# Mutational analysis of a nanobody designed against a putative acyl carrier protein

The target is a putative bacterial acyl carrier protein: MANIESTIKHILVDDLFITVPPSEIGLDDGFRDVLGLDSLGFTELRTQCEYLFGITISDEDFVPEHFSSVRTLTQLVSLRQAALTDEAGVQ

The starting nanobody, numbered sequentially along its chain, is: QVQLQESGGGLVQAGGSLRLSCAASGSISTTALVGWYRQAPGKQREFVAISLLSTAVYAGSVKGRFTISRDNAKNTVYLQMNSLEPEDTAVYYCNVNDVDNDYWGQGTQVTVSA

Backbone model:
Amino acid sequence: MANIESTIKHILVDDLFITVPPSEIGLDDGFRDVLGLDSLGFTELRTQCEYLFGITISDEDFVPEHFSSVRTLTQLVSLRQAALTDEAGVQ
Amino acid sequence: QVQLQESGGGLVQAGGSLRLSCAASGSISTTALVGWYRQAPGKQREFVAISLLSTAVYAGSVKGRFTISRDNAKNTVYLQMNSLEPEDTAVYYCNVNDVDNDYWGQGTQVTVSA
């Protein structure tokens, strides 16, 4: 959990260029309302999470309920990483 | 500080059903990850079911037979277990994780006899 949270905060700063340092990003700060992400920022956040965490974020996952804050996105990543261990079979 | 208490375990014959309950002593965030894990004698604890909002994922060995659900008004998480097999025998643990906190119950024994 902490590793996921920290990685998301660094995506926000290093890849999306949010001007607040990672240590000052609150778990519940709204990506749109507080951190100022626009549609391009959300798309890049999705892409970076897929790449760095080795998961797939489907269109069903790519919704405001999951992409509202570091907290909600951390939990989506955790769920999808758990699903990978179940889905890592043949075929 | 939230305490989790599992109930509903017991002895059941193969093919039977049980419904496990996990009651929380306080509010569970509606966006918390909730889950069930199990540990059989001589084995490591394994994932059974995890739910986030409207999405649930299941271990392959229980998919189609087990259903996780929650009742937010009662602060309770459920695991409906159908078509039980002797291999489902284990201690079942409830887990609630809201990123800041990782809560675990004490476990409830489920024993499935042939």

All structures and binding effects described here are computed, and only experiments could confirm them.

1. The first candidate changes binder Leu33 to Lys in CDR1 and Thr55 to Asn in CDR2. Both original residues rest against target Leu79, and Leu33 also meets target Gln75. Predicted affinity falls sharply, and no reliable binding mode emerges. Placing a charge and an amide beside a hydrophobic leucine probably costs more in desolvation than it returns.

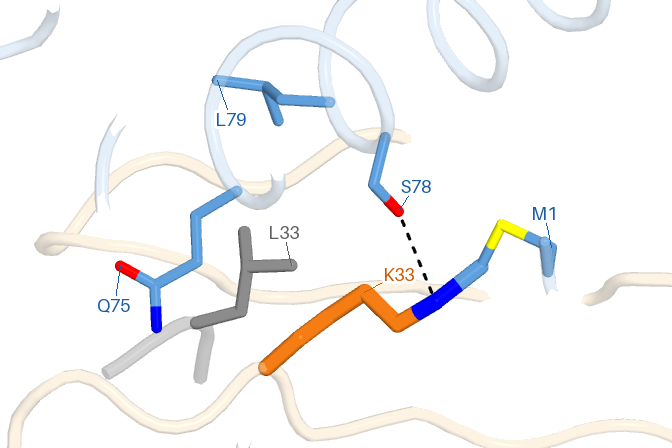
Binder Leu33 to Lys near target Gln75, Ser78 and Leu79, with the old side chain gray, the new one orange and target residues blue. These views use one predicted model apiece and draw its polar contacts as dashes; a bond that most other predictions lack is treated as absent in the text.

2. This candidate combines binder Ile50 to Val, Thr55 to Gly and Tyr58 to Phe. Ile50 and Thr55 contact target Leu79, while Tyr58 grazes target Asp86. It ranks worse than the parent sequence. The nanobody docks differently, with Val50 against target Asn3, Phe58 brushing target His10 and Gly55 lacking a stable partner. Trimming the side chains around Leu79 may loosen the original fit.

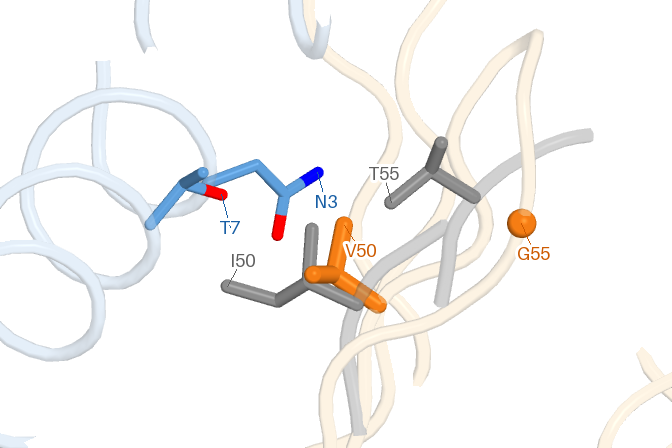
Binder Ile50 to Val and Thr55 to Gly with target Asn3 and Thr7, the parent superposed on the candidate's pose.

3. Binder Ala32 to Ser, Leu33 to His and Asn97 to Leu all alter neighbors of target Gln75. Ala32 touches it lightly, Leu33 lies against it and target Leu79, and Asn97 forms a backbone hydrogen bond with it. The candidate is a far poorer predicted binder and cannot be placed with confidence. Reversing the polarity of positions 33 and 97 may be responsible.

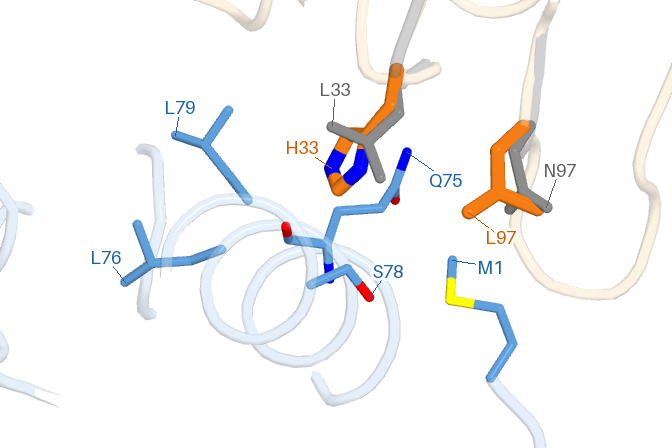
Binder Leu33 to His and Asn97 to Leu, overlaid on the parent pose near target Gln75 and Leu79.

4. Binder Leu33 to Arg is paired with Ala59 to Trp. The leucine contacts target Gln75 and Leu79, and the alanine just reaches target Asp86. The pair is predicted to impair binding. Arg33 hydrogen-bonds to target Ser78 and Trp59 leans on Asp86, but binder Thr31 loses its backbone bond with Gln75 and binder Leu52 leaves Leu79. The gains apparently do not repay this central disruption.

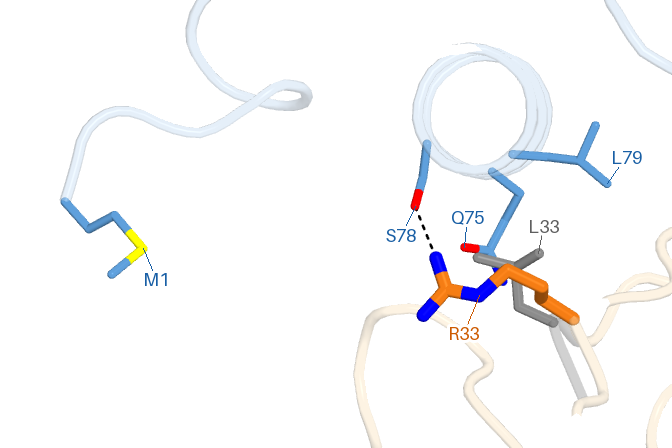
Binder Leu33 to Arg beside target Gln75, Ser78 and Leu79.

5. Three aromatic residues enter the binder through Leu33 to Phe, Leu52 to Tyr and Asn97 to Trp. All the original residues engage target Gln75, both leucines meet target Leu79, and Leu52 also reaches target His66 and Leu76. This candidate ranks far worse, with no dependable pose. The combined bulk probably crowds the target helix.

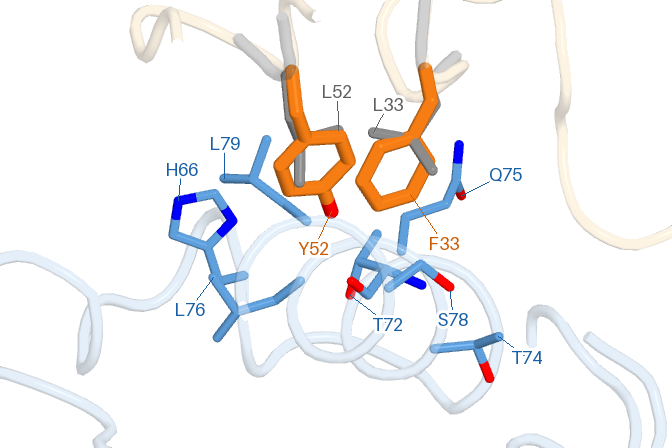
Binder Leu52 to Tyr and Leu33 to Phe, overlaid on the parent pose near target His66, Gln75 and Leu79.

6. The next mutations are binder Leu52 to Ile and Leu53 to Gln. Both leucines touch target His66, and Leu52 also contacts target Gln75, Leu76 and Leu79. The candidate is predicted to bind more weakly. Gln53 lies against target Glu65 and hydrogen-bonds to its backbone, and binder Thr55 bonds to His66, but Ile52 misses Leu79. The added hydrogen bonds may be poor compensation for lost hydrophobic contact.

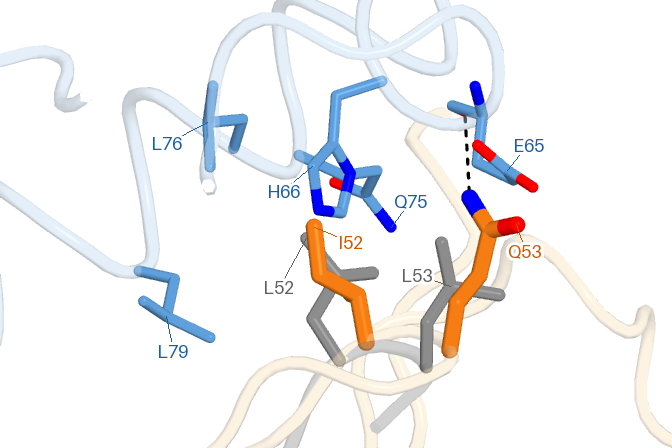
Binder Leu52 to Ile and Leu53 to Gln with target Glu65, His66 and Leu79.

7. Binder Thr31 to Ser accompanies Thr55 to Leu. Thr31 makes a backbone hydrogen bond with target Gln75, and Thr55 rests on target Leu79. Predicted affinity rises, and this candidate becomes the parent sequence. Ser31 keeps the bond, while Leu55 spans target His66 and Leu79, although binder Leu52 loses contact with Leu79. The longer nonpolar reach at position 55 is a plausible cause, but neither mutation is tested alone.

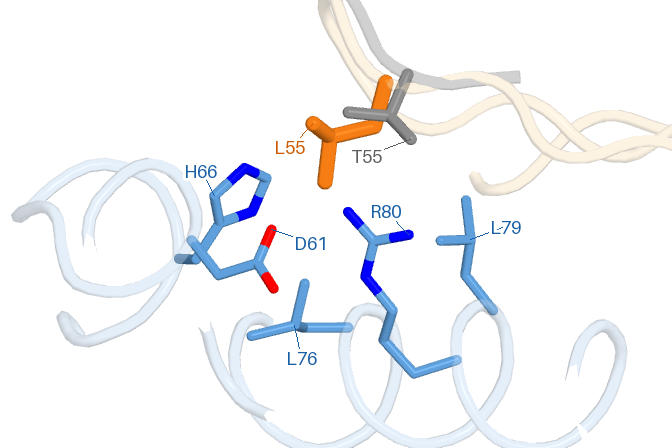
Binder Thr55 to Leu among target His66, Leu76 and Leu79.

8. Binder Leu53 to Pro and Leu55 to Ile replace residues that contact target His66 and, for Leu55, target Leu79. The candidate ranks far worse, and its placement is unresolved. Proline and β-branched isoleucine both restrict the backbone and may distort CDR2.

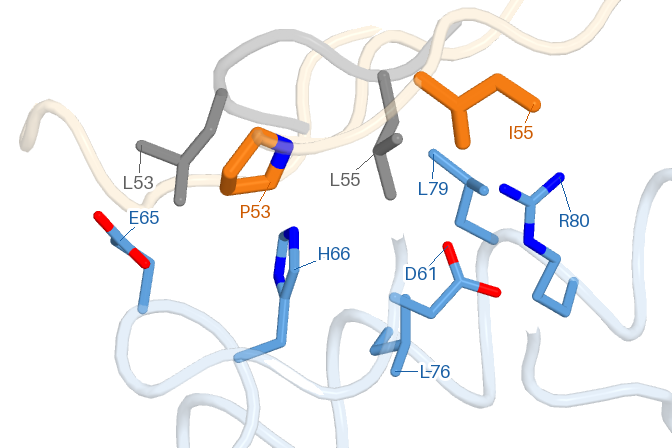
Binder Leu55 to Ile and Leu53 to Pro, overlaid on the parent pose near target His66 and Leu79.

9. This candidate changes binder Ala32 to Val and Leu53 to Ile. The alanine skims target Gln75, and the leucine sits against target His66. Predicted affinity is essentially unchanged, so the parent sequence is retained. Val32 remains marginal, and Ile53 contacts both target Glu65 and His66. These positions seem to tolerate modest aliphatic substitutions.

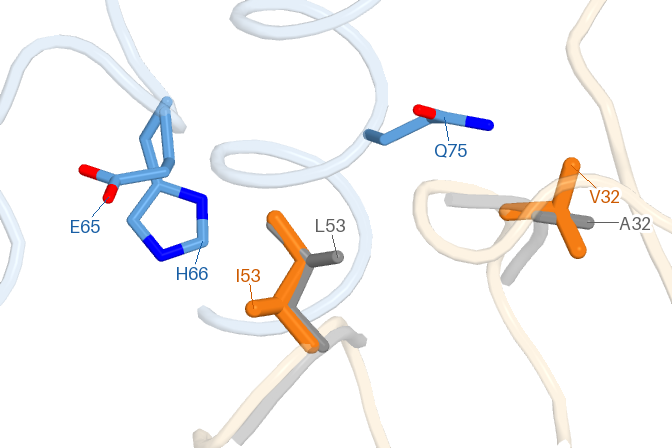
Binder Leu53 to Ile and Ala32 to Val with target Glu65, His66 and Gln75.

10. Binder Ile50 to Leu and Leu55 to Phe reshape two contacts with target Leu79, of which Leu55 also touches target His66. The result is a much poorer predicted binder. Both new residues still meet Leu79, but Phe55 exchanges His66 for target Arg80. Since both mutations preserve hydrophobicity, shape appears to matter here.

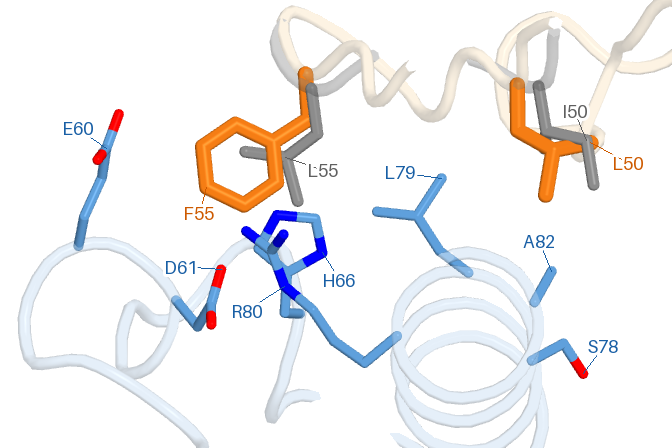
Binder Leu55 to Phe and Ile50 to Leu near target His66, Leu79 and Arg80.

11. Binder Leu52 to Trp, Ala59 to Lys and Asp100 to Ile are introduced together. Leu52 contacts target His66, Gln75 and Leu76, Ala59 grazes target Asp86, and Asp100 forms a salt bridge with target Arg71. The candidate is predicted to bind more tightly and becomes the parent sequence. Trp52 additionally reaches target Thr72, Lys59 forms a salt bridge with Asp86, and Ile100 settles against target Leu27. Together these gains apparently outweigh losing the Arg71 salt bridge and binder Ser31's backbone bond with Gln75.

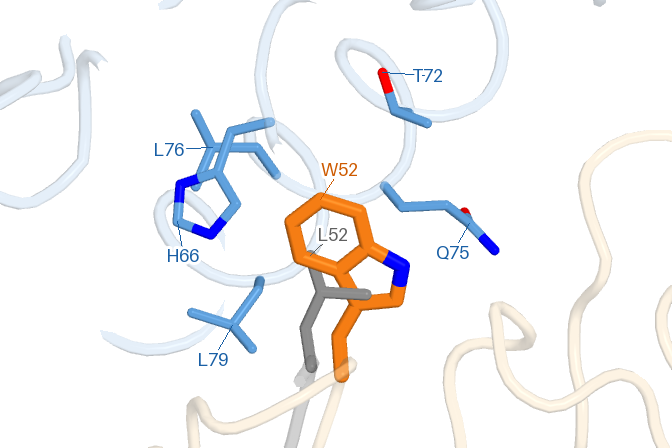
Binder Leu52 to Trp among target His66, Thr72, Gln75 and Leu76.

12. Binder Ser51 to Asp is combined with Asp98 to Asn. Ser51 scarcely contacts target Leu79, whereas Asp98 makes a backbone hydrogen bond with target Arg71. Predicted affinity falls steeply, leaving no well-defined complex. A carboxylate near Leu79 could be unfavorable, as could removing one near the positive Arg71.

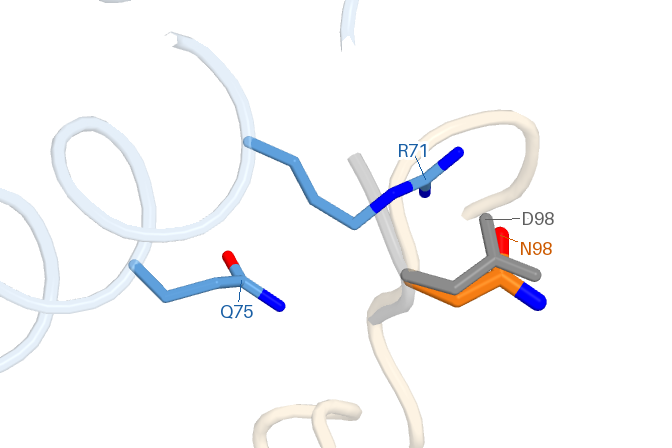
Binder Asp98 to Asn, overlaid on the parent pose near target Arg71 and Gln75.

13. Here the binder mutations are Trp52 to Gln and Leu55 to His. Trp52 covers target His66, Thr72, Gln75 and Leu76, and Leu55 bridges target His66 and Leu79. The changes are predicted to impair binding severely, and no reliable pose is found. Polar side chains probably make poor partners for the target's two leucines.

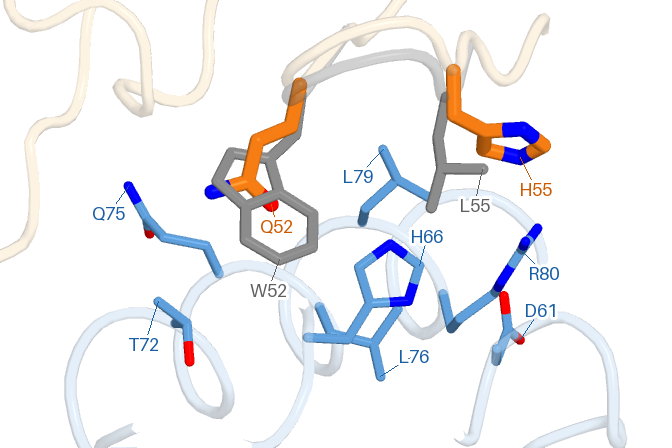
Binder Trp52 to Gln and Leu55 to His, overlaid on the parent pose near target His66, Leu76 and Leu79.

14. Binder Trp52 to Tyr is paired with Val99 to Gly. Trp52 occupies the patch around target His66 and Leu76, while Val99 nestles among target Leu27, Arg71, Thr74 and Gln75. The candidate ranks far worse and has no convincing docking mode. Removing the valine side chain may leave a cavity, although tyrosine's hydroxyl could also be poorly accommodated.

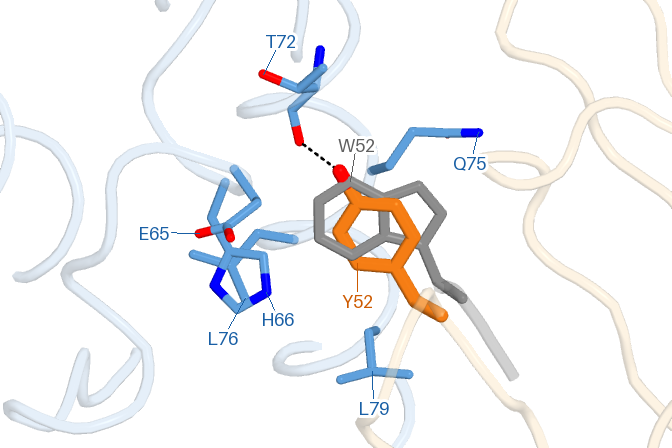
Binder Trp52 to Tyr with target His66, Thr72, Gln75 and Leu76.

15. This candidate carries binder Leu53 to Phe and Lys59 to Ala. In the parent sequence, Leu53 now lies against target Glu65, and Lys59 pairs with target Asp86. Predicted affinity falls. Phe53 touches both target Glu65 and His66, but Ala59 hardly reaches Asp86. The missing salt bridge is the simplest explanation, though the phenyl ring may contribute.

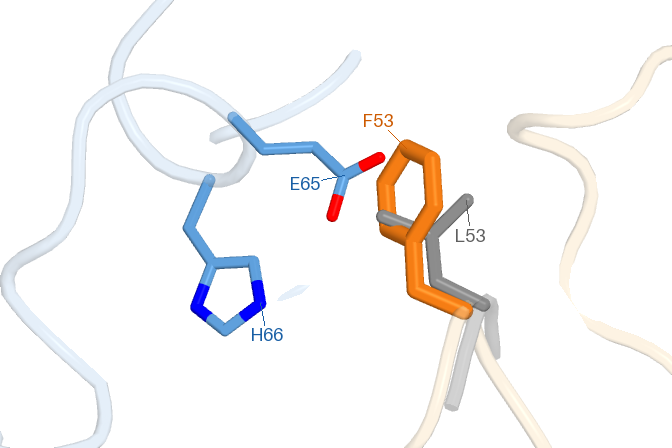
Binder Leu53 to Phe beside target Glu65 and His66.

16. Binder Trp52 to Phe accompanies Ile100 to Glu. The tryptophan contacts target His66, Thr72, Gln75 and Leu76, and the isoleucine touches target Leu27. This is a better predicted binder and is carried forward as the parent sequence. Phe52 keeps the same partners, while Glu100 retains Leu27 and restores the salt bridge with target Arg71. Binder Ser31 regains its backbone bond with Gln75, although binder Leu33 no longer touches that residue. Glutamate may offer both reach and charge, and the smaller ring may fit more easily.

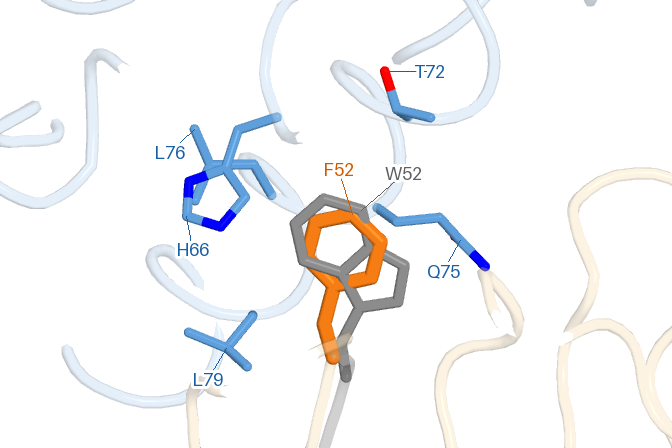
Binder Trp52 to Phe among target His66, Thr72, Gln75 and Leu76.

17. The mutations are binder Leu55 to His and Glu100 to Val. Leu55 contacts target His66 and Leu79, and Glu100 engages target Leu27 and Arg71. The candidate is predicted to bind far more weakly. His55 meets target Glu60 and hydrogen-bonds to His66 but leaves Leu79, while Val100 only brushes Leu27. Losing hydrophobic cover and a salt bridge probably outweighs binder Leu33's added contacts with target Gln75 and Ser78.

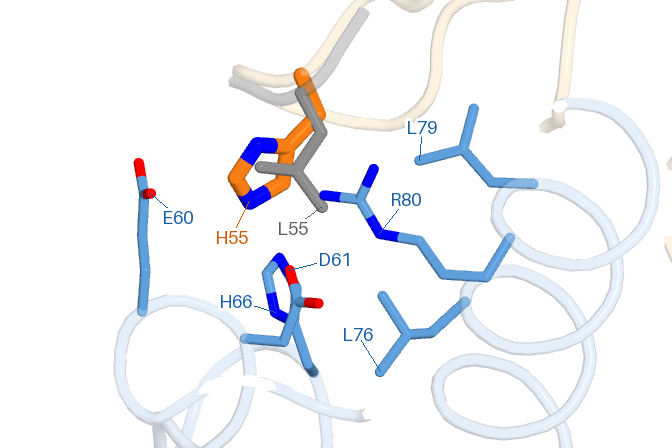
Binder Leu55 to His near target Glu60, His66 and Leu79.

18. Binder Ser54 to Val is tested with Asn97 to Ser. Ser54 lightly touches target Glu65, and Asn97 makes a backbone hydrogen bond with target Gln75. The candidate ranks far worse. Val54 finds no lasting partner, and although Ser97 keeps the bond, binder Asp98 loses its backbone bond with target Arg71 and binder Val99 separates from Gln75. Asparagine may therefore help hold CDR3 in shape.

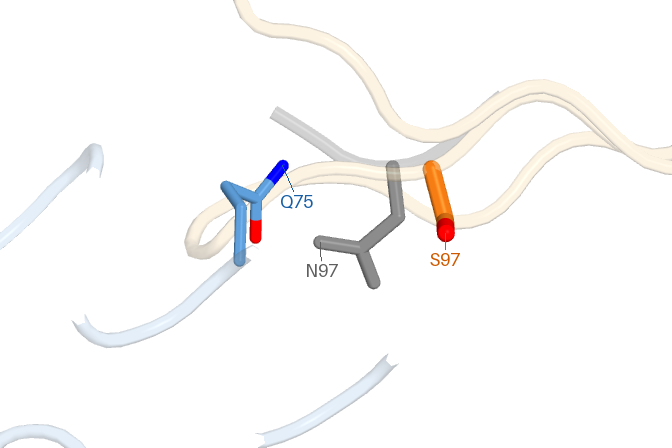
Binder Asn97 to Ser beside target Gln75.

19. This candidate combines binder Ser31 to Asp, Ser51 to Pro and Leu53 to Tyr. Ser31 has a backbone bond with target Gln75, Ser51 skims target Leu79, and Leu53 rests on target Glu65. Predicted affinity falls greatly, and no trustworthy pose remains to explain why. Proline may deform CDR2, but the other mutations cannot be excluded.

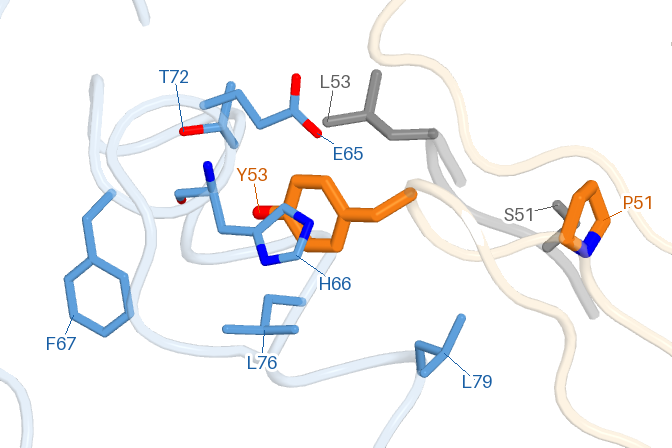
Binder Leu53 to Tyr and Ser51 to Pro, overlaid on the parent pose near target Glu65, His66 and Leu79.

Candidate 16 is the best overall and ranks far better than the starting nanobody, with a confidently predicted interface. Its net mutations are Thr31 to Ser, Leu52 to Phe, Thr55 to Leu, Ala59 to Lys and Asp100 to Glu.

Its sequence is: QVQLQESGGGLVQAGGSLRLSCAASGSISTSALVGWYRQAPGKQREFVAISFLSLAVYKGSVKGRFTISRDNAKNTVYLQMNSLEPEDTAVYYCNVNDVENDYWGQGTQVTVSA

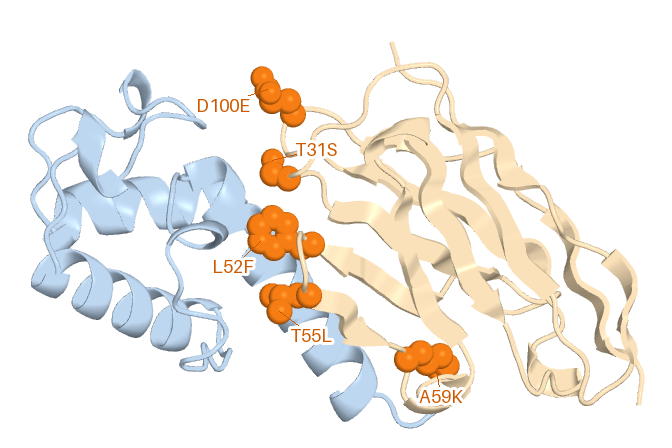
The final complex, with the target pale blue, the binder pale orange and side chains that differ from the start as orange spheres.

The predictions favor a closely fitted hydrophobic center flanked by complementary charges, although individual preferences are inferred from grouped mutations. Binder Leu33, Ile50, Leu55 and Val57 surround target Leu79. An aromatic residue at binder position 52, Phe or Trp, covers target His66, Thr72, Gln75 and Leu76, and binder Val99 fills the space among target Leu27, Arg71, Thr74 and Gln75. On the flanks, Lys suits binder position 59 opposite target Asp86, and Glu suits position 100 opposite target Arg71. Backbone hydrogen bonds tie binder Ser31 and Asn97 to target Gln75, and binder Asp98 to target Arg71.

The predictions disfavor charged or strongly polar side chains around target Leu79, and even hydrophobic replacements there can fit poorly. They also argue against proline in CDR2 and against replacing binder residues 97 to 99, whereas positions 32 and 53 appear to leave room for conservative variation.